The target is a tail fiber assembly protein from Morganellaceae, or possibly one domain of it.

Target sequence: MKYFKNNLHEVFAYESDGSQDAFIEDNLIEITEKEALKITNPQLSKTQLIGIADSQKAHFLIEASDKMAPYQDAVDLGIATDKELAQLNAWKQYRVDLNRIDIATAPDIAWPEKPE

Starting binder, a 94-residue minibinder: ESAADRLYRRLQRLARGRLTGDEVLVYYFLLRLVFGPPSPAFREEFEESYRSIRDPRARQYFRQLARLFERPGLSESARLEIIAAIAADLFRDR

Folding the sequences together gives this model.
Amino acid sequence: MKYFKNNLHEVFAYESDGSQDAFIEDNLIEITEKEALKITNPQLSKTQLIGIADSQKAHFLIEASDKMAPYQDAVDLGIATDKELAQLNAWKQYRVDLNRIDIATAPDIAWPEKPE
Amino acid sequence: ESAADRLYRRLQRLARGRLTGDEVLVYYFLLRLVFGPPSPAFREEFEESYRSIRDPRARQYFRQLARLFERPGLSESARLEIIAAIAADLFRDR
Repeated sequence: MKYFKNNLHEVFAYESDGSQDAFIEDNLIEITEKEALKITNPQLSKTQLIGIADSQKAHFLIEASDKMAPYQDAVDLGIATDKELAQLNAWKQYRVDLNRIDIATAPDIAWPEKPE
Repeated sequence: ESAADRLYRRLQRLARGRLTGDEVLVYYFLLRLVFGPPSPAFREEFEESYRSIRDPRARQYFRQLARLFERPGLSESARLEIIAAIAADLFRDR
């Protein structure tokens, strides 16, 4: 599908194969699928999107700490396997990446991939 | 992926319709609450928004959400189930 908008923020979708090109009105502006979904979904303000991103970041940080805890315990006791150490380091890298996220860029945030 | 992540995406899919201004606030706080218990700053924002709600149905959803703050010992899975139920009702007949 290819997507267009008008000046009233209405979104139109057409087949990508050109079969519908004659129906595309001249005043339409082509947009990406990402932008089309943003327009057709609920109208959250920038401040609200940042608030959601703030909650997401806090949640992901807590989740990462919880995942790390048993691996860290194994390391602290000197009984960590190579796999456990690798998992700990992967979650630590993930937390570093999370802490560097600027939530002011919401909704255009590239969240780091969770380990494993 | 976590249960919170799955519910977050489900809520976004359910919300593919127009919401009124008051319903947008309910949706906004549903999304925020997916990601865990609120900070003091979040509670202030929630209460301020509740005072602005005029739609009786939206106010009732806000009261249901407020109970999530008031239930000590509520597990994450129970919290997410309550959020999912409120969302399903909010988006019914869309």

The target's site spans a loop from N41 to L44 and the helical surface after it, including Q48, I52, S55, Q56 and H59. All structures and effects on binding here are computational judgments from a structure prediction model, with nothing measured. Each variant is compared with its parent, the best design so far.

## Histidine and methionines

What happens with A15H, L31M and F35M? Binder A15 touches target P42, L31 rests on target I52, and F35 covers target S55, Q56 and H59.

The variant is predicted to bind worse. H15 hydrogen-bonds to the target's T40 backbone, and the methionines keep the old partners, though their flexible chains may fit less snugly.

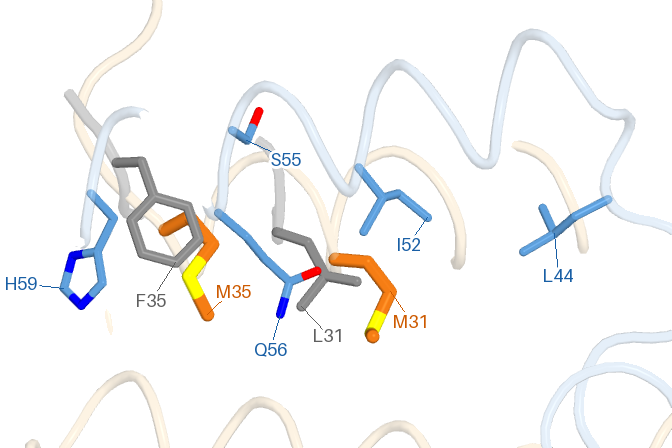
F35M and L31M near target I52, S55, Q56 and H59, with old side chains gray, new ones orange and target residues blue. Only one of the repeated predictions is pictured each time, with dashes for its possible hydrogen bonds; some don't hold up in repeat predictions, and the text doesn't count them.

## Positions 2, 5 and 35

How do S2T, D5W and F35T fare? Binder S2 grazes the target, D5 forms a salt bridge with target K114 near the like-charged E63, and F35 lies on the helix.

The predicted effect is negative. The binder shifts, W5 meets target Y3 and A13, and T35 reaches only Q56. Binder Y8 loses its packing too, suggesting that the new contacts poorly replace the old.

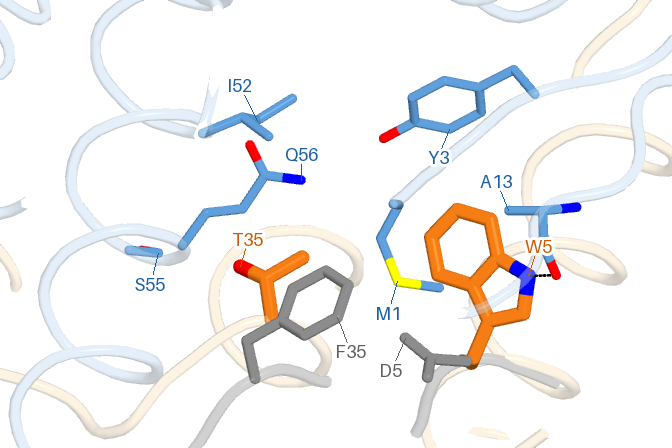
D5W and F35T near target Y3, A13 and Q56, with the old binder laid onto the new pose.

## Replacing two rings

What about Y28V with F35R? Binder Y28 packs against target Q48 and I52, and F35 against S55, Q56 and H59.

The pair is predicted to be very harmful, leaving no reliable placement. Losing both aromatic faces probably removes too much packing.

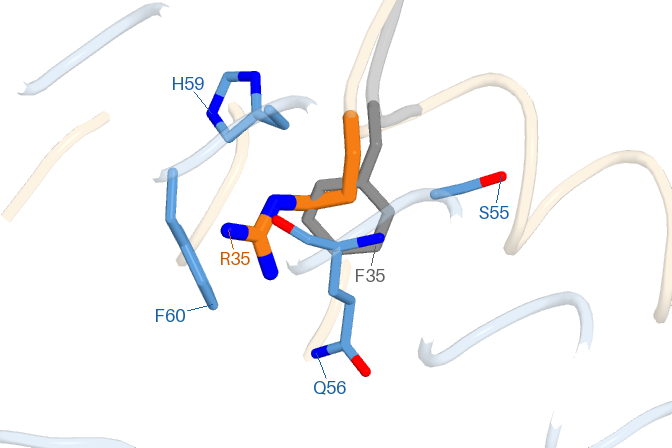
F35R laid onto the earlier design's pose, near target S55, Q56, H59 and F60.

## Glutamine and tryptophan

What do L25Q and F35W do? Binder L25 only brushes target Q48, while F35 spans S55, Q56 and H59.

This variant is predicted to bind better and becomes the parent. In a shifted pose, Q25 hydrogen-bonds to target Q48, while W35 adds packing on F60 and a backbone hydrogen bond to H59. The larger ring plausibly fills this surface better, though either mutation could contribute.

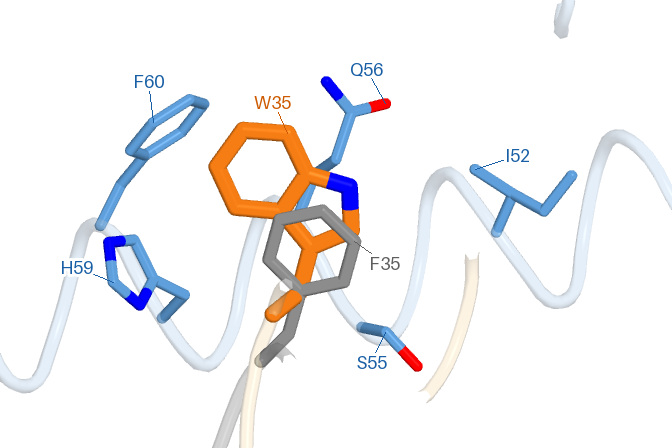
F35W beside target S55, Q56, H59 and F60.

## Positions 4, 36 and 81

How does the design respond to A4R, G36Q and E81A? Binder A4 scarcely reaches target H59, and G36 and E81 have no lasting contact.

The set is predicted to be helpful and is carried forward. The pose shifts: R4 packs and hydrogen-bonds with target H59, Q36 does both with S55, and A81 stays clear. The longer polar side chains seem to outweigh losing D5's salt bridge and W35's backbone hydrogen bond.

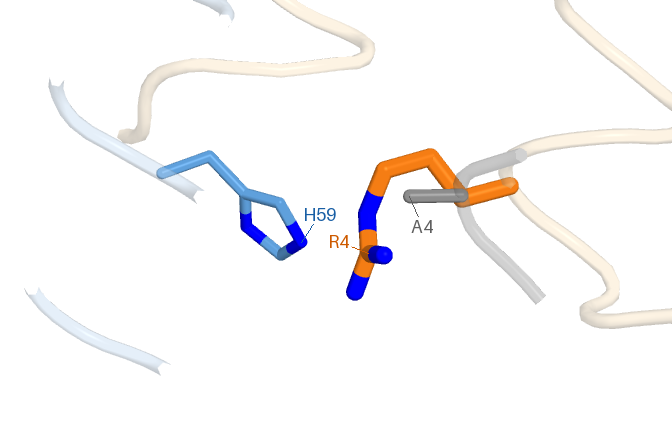
A4R beside target H59.

## Facing the target's loop

What follows from L19I and V24G? Binder L19 skims target Q43, and V24 packs against it.

The result is expected to be a weaker binder. I19 and binder Y27 gain contact with target P42, but G24 hardly reaches L44. Glycine may cost both packing and helix stability.

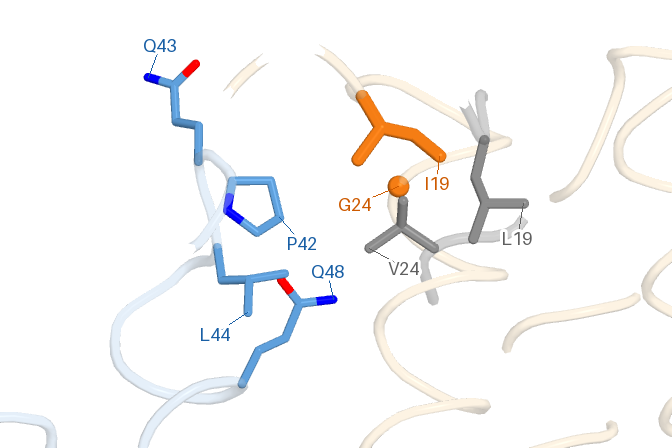
V24G and L19I near target P42, Q43 and L44.

## Within the binder's loop

What comes of A15G, R18F and T20S? Binder A15 has a backbone hydrogen bond with target Q43, R18 grazes Q43, and T20 has no steady partner.

The set is predicted to be harmless but no improvement, so the parent stays. G15 keeps the bond, which needs no side chain, and F18 meets target K34 and L37 without evident benefit.

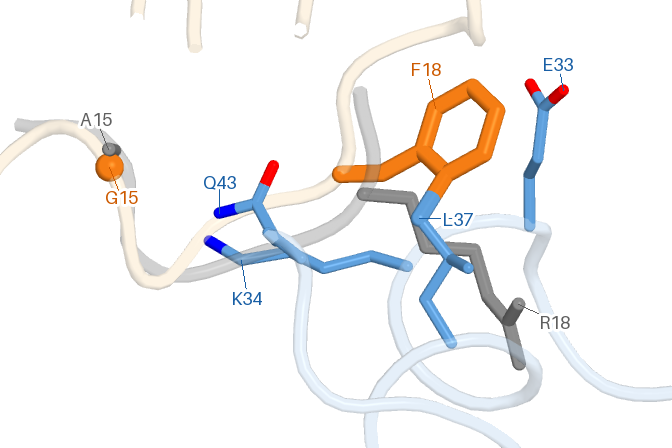
R18F and A15G near target K34, L37 and Q43, with the old binder laid onto the new pose.

## Positions 9, 18 and 24

How do R9E, R18F and V24Q compare? Binder R9 is off the interface, R18 brushes target Q43, and V24 leans on it.

The variant is predicted to bind worse. E9 and F18 find no partner, Q24 moves onto target L44, and binder Q25 loses its bond to Q48. Disturbed packing around position 24 is one possible cause.

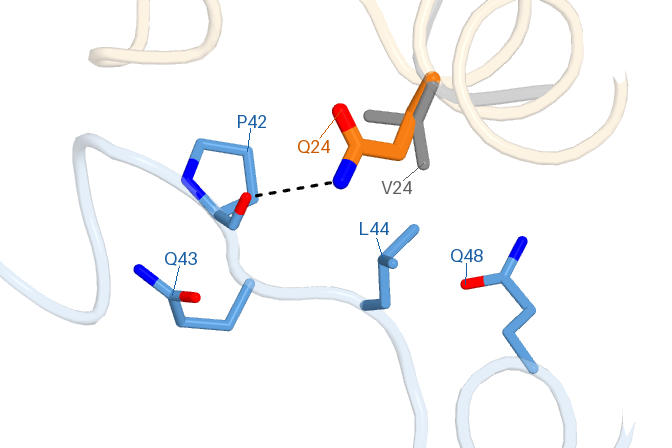
V24Q near target Q43, L44 and Q48.

## Two tyrosines and a leucine

What happens with Y8N, L19H and Y28L? Binder Y8 and Y28 both contact target I52, Y28 also meets Q48, and L19 skims Q43.

The predicted effect is strongly negative, and the model cannot settle on a pose. Nonpolar I52 probably needs the cover these rings provide.

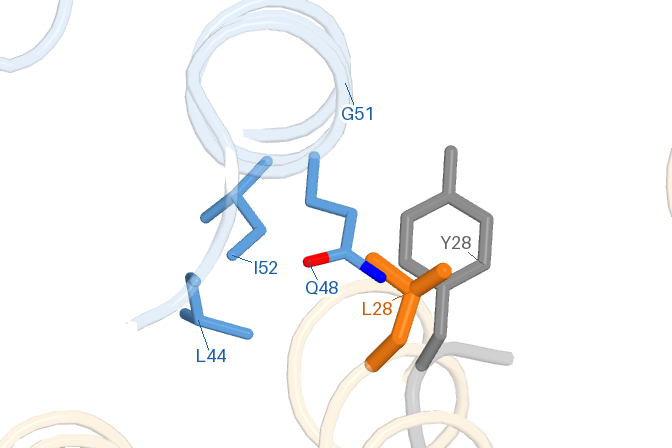
Y28L near target L44, Q48 and I52.

## Phenylalanine and asparagine

What do L19F and Y27N bring? Binder L19 lies lightly against target Q43, and Y27 packs on L44.

They are predicted to be harmful. The pose shifts, F19 only grazes target I39 and P42, and N27 loses contact. A short polar side chain likely leaves the greasy L44 uncovered.

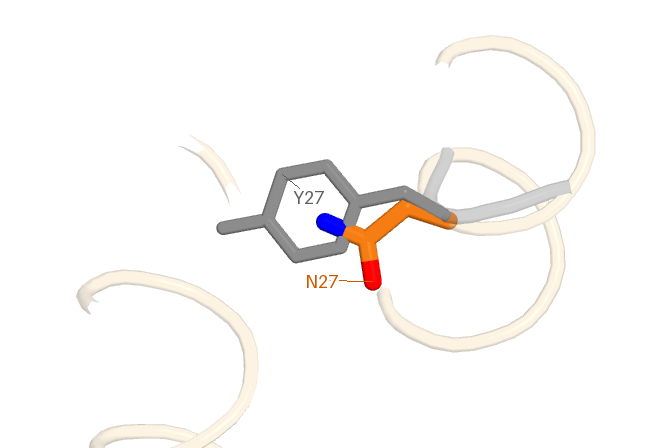
Y27N, with the old binder laid onto the new pose and no target residue close enough to draw.

## Positions 8, 18 and 20

What about Y8F, R18F and T20S? Binder Y8 rests on target I52, R18 brushes Q43, and T20 has no regular contact.

This is expected to be a stronger binder and becomes the parent. F8 stays on I52, F18 and S20 lack steady partners, and binder P37 gains packing on target A58, H59 and I62, although R4 and Q25 lose their hydrogen bonds. Dropping the hydroxyl may suit nonpolar I52. R18F and T20S brought no gain alongside A15G, which points toward Y8F without isolating it.

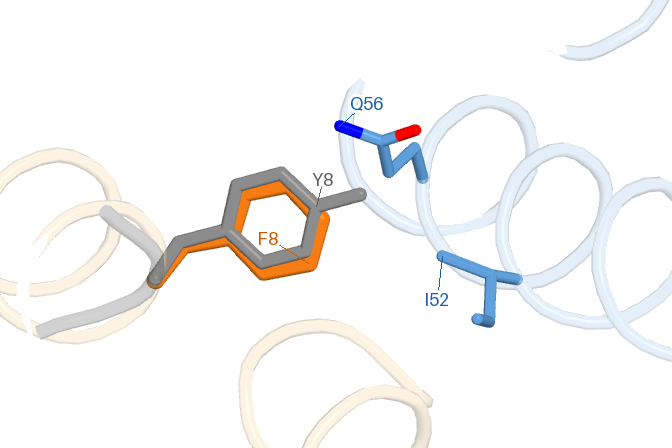
Y8F near target I52 and Q56, with the old binder laid onto the new pose.

## Positions 18, 31 and 36

How do F18H, L31V and Q36E fare? Binder F18 is free of the target, L31 packs on target I52, and Q36 hydrogen-bonds to S55.

The variant is predicted to bind worse. V31 and E36 keep those contacts, but the pose shifts, parting binder F8 from I52 and R32 from its bond to the target's G51 backbone. Shorter valine may seat the helix differently.

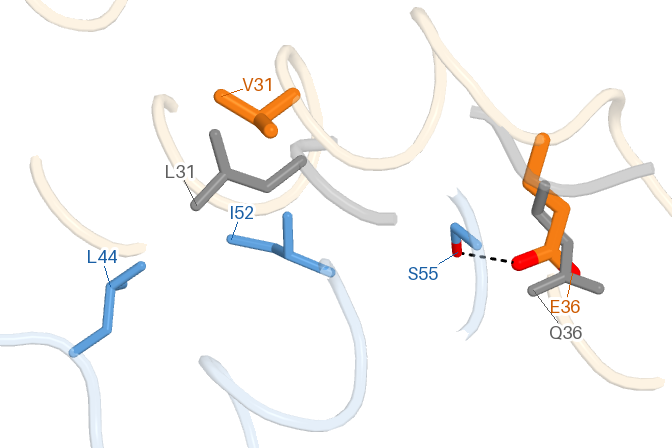
Q36E and L31V near target I52 and S55.

## Positions 12, 25 and 32

What follows from Q12L, Q25T and R32F? Binder Q12 and Q25 graze target N41 and Q48, respectively. R32 packs on target G51 and I52 and hydrogen-bonds to S55 and the G51 backbone.

The set is predicted to be severely harmful, with no dependable pose. Phenylalanine cannot supply arginine's hydrogen bonds, the likeliest explanation.

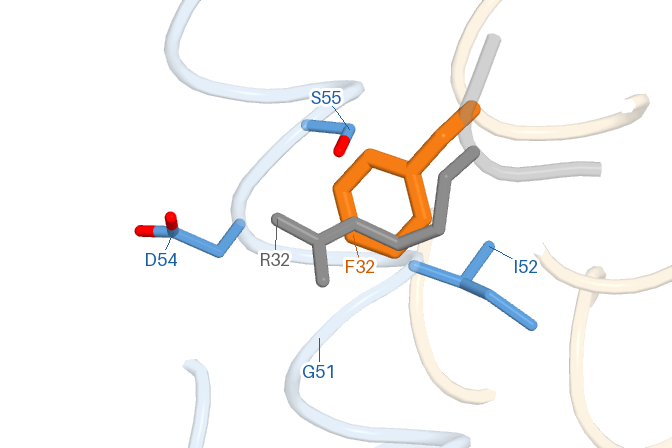
R32F laid onto the earlier design's pose, near target G51, I52 and S55.

## Rearranging charges

What do R4E, A15R and G17R do? Binder R4 lies on target H59, A15 brushes T40, and G17 brushes I39 and P42.

The predicted effect is negative. E4 still meets H59, and neither new arginine finds a partner. The pose shifts and binder Q36 and P37 lose packing, which may outweigh D5's restored salt bridge.

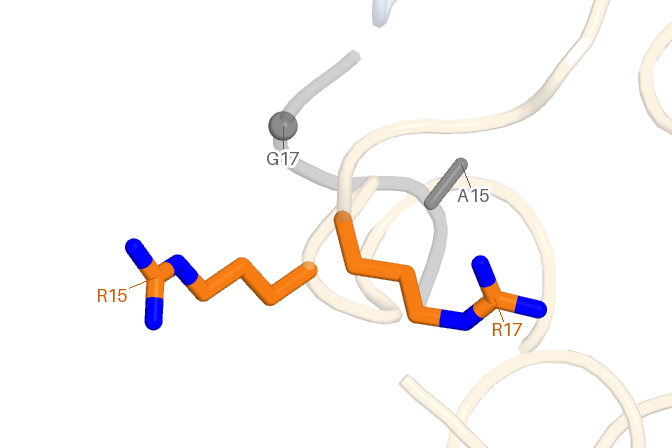
A15R and G17R, with the old binder laid onto the new pose and no target residue close enough to draw.

## Positions 8, 32 and 36

What comes of F8I, R32M and Q36R? Binder F8 touches target I52, R32 hydrogen-bonds to G51 and S55, and Q36 bonds to S55.

The variant is predicted to bind far worse. I8 loses contact, while M32 and R36 pack without those hydrogen bonds. Packing alone appears insufficient around S55, although losing the ring may also matter.

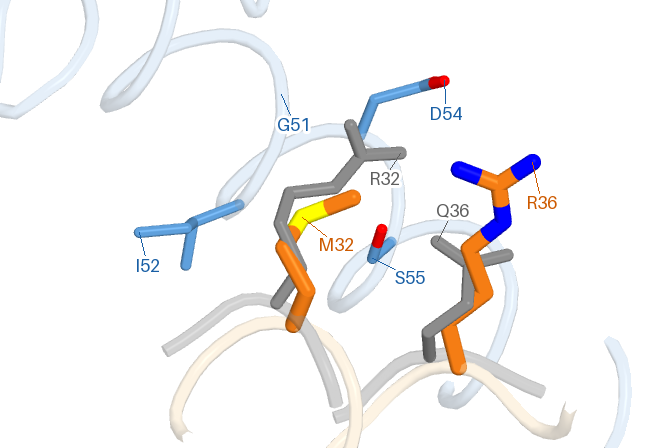
R32M and Q36R near target G51, I52 and S55.

## Neighbors in the loop

How about F18H and L19I? Neither binder residue has a steady target contact.

The variant is expected to be a weaker binder. I19 gains a backbone hydrogen bond with target Q43, and binder R4 and Q25 recover their bonds, but P37 loses its packing. That loss may matter, though the contacts do not explain how these distant mutations cause it.

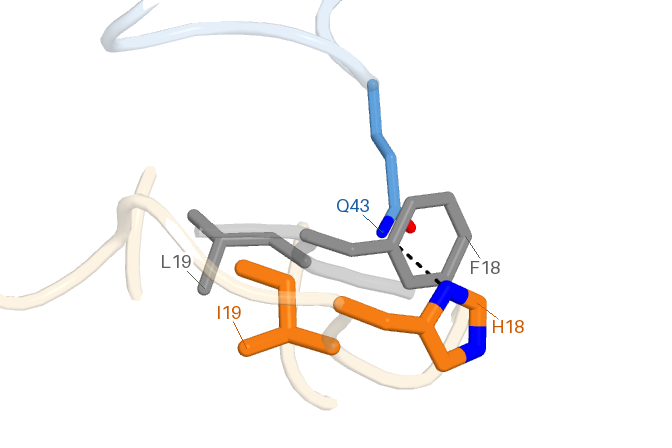
L19I and F18H near target Q43.

## Serine and arginine

What happens with L31S and W35R? Binder L31 covers target I52, and W35 spans S55, Q56, H59 and F60.

The pair is predicted to be very harmful, and no trustworthy pose emerges. Polar replacements probably strip away the interface's hydrophobic center.

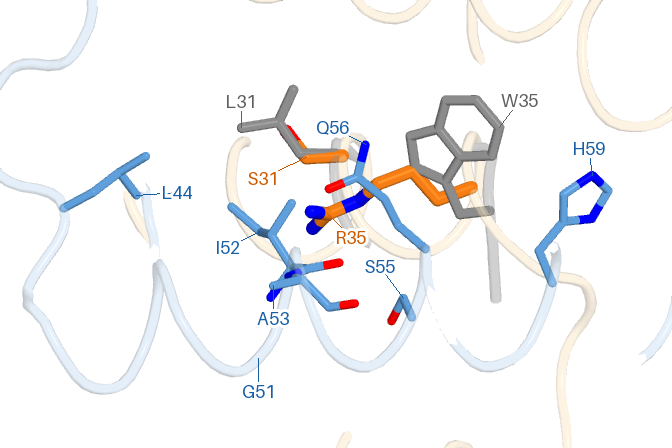
W35R and L31S laid onto the earlier design's pose, near target I52, S55, Q56 and H59.

## What the target wants

The best design carries A4R, Y8F, R18F, T20S, L25Q, F35W, G36Q and E81A. It is predicted to bind far better than the start, with a confidently modelled interface.

Final sequence: ESARDRLFRRLQRLARGFLSGDEVQVYYFLLRLVWQPPSPAFREEFEESYRSIRDPRARQYFRQLARLFERPGLSESARLAIIAAIAADLFRDR

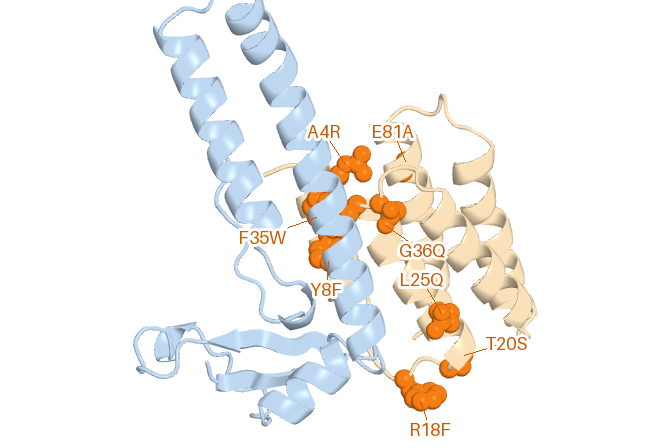
The final complex, with the target pale blue, the binder pale orange and side chains that differ from the start as orange spheres.

The predictions favor surrounding target I52 with aromatic rings at binder positions 8 and 28 and leucine at 31, while Y27 covers target L44. Position 35 suits a large aromatic, with tryptophan reaching from target S55 to F60. Binder R32 and Q36 supply hydrogen bonds around target S55, R4 rests on H59, and P37 packs against A58, H59 and I62.

Since mutations came in groups, individual preferences remain inferences. The predictions argue against small or polar replacements for the hydrophobic residues, arginine at 35, and nonpolar residues at 32. They also give little reason to chase contacts from the binder's loop at 15 to 19, or extra hydrogen bonds at the expense of the central packing.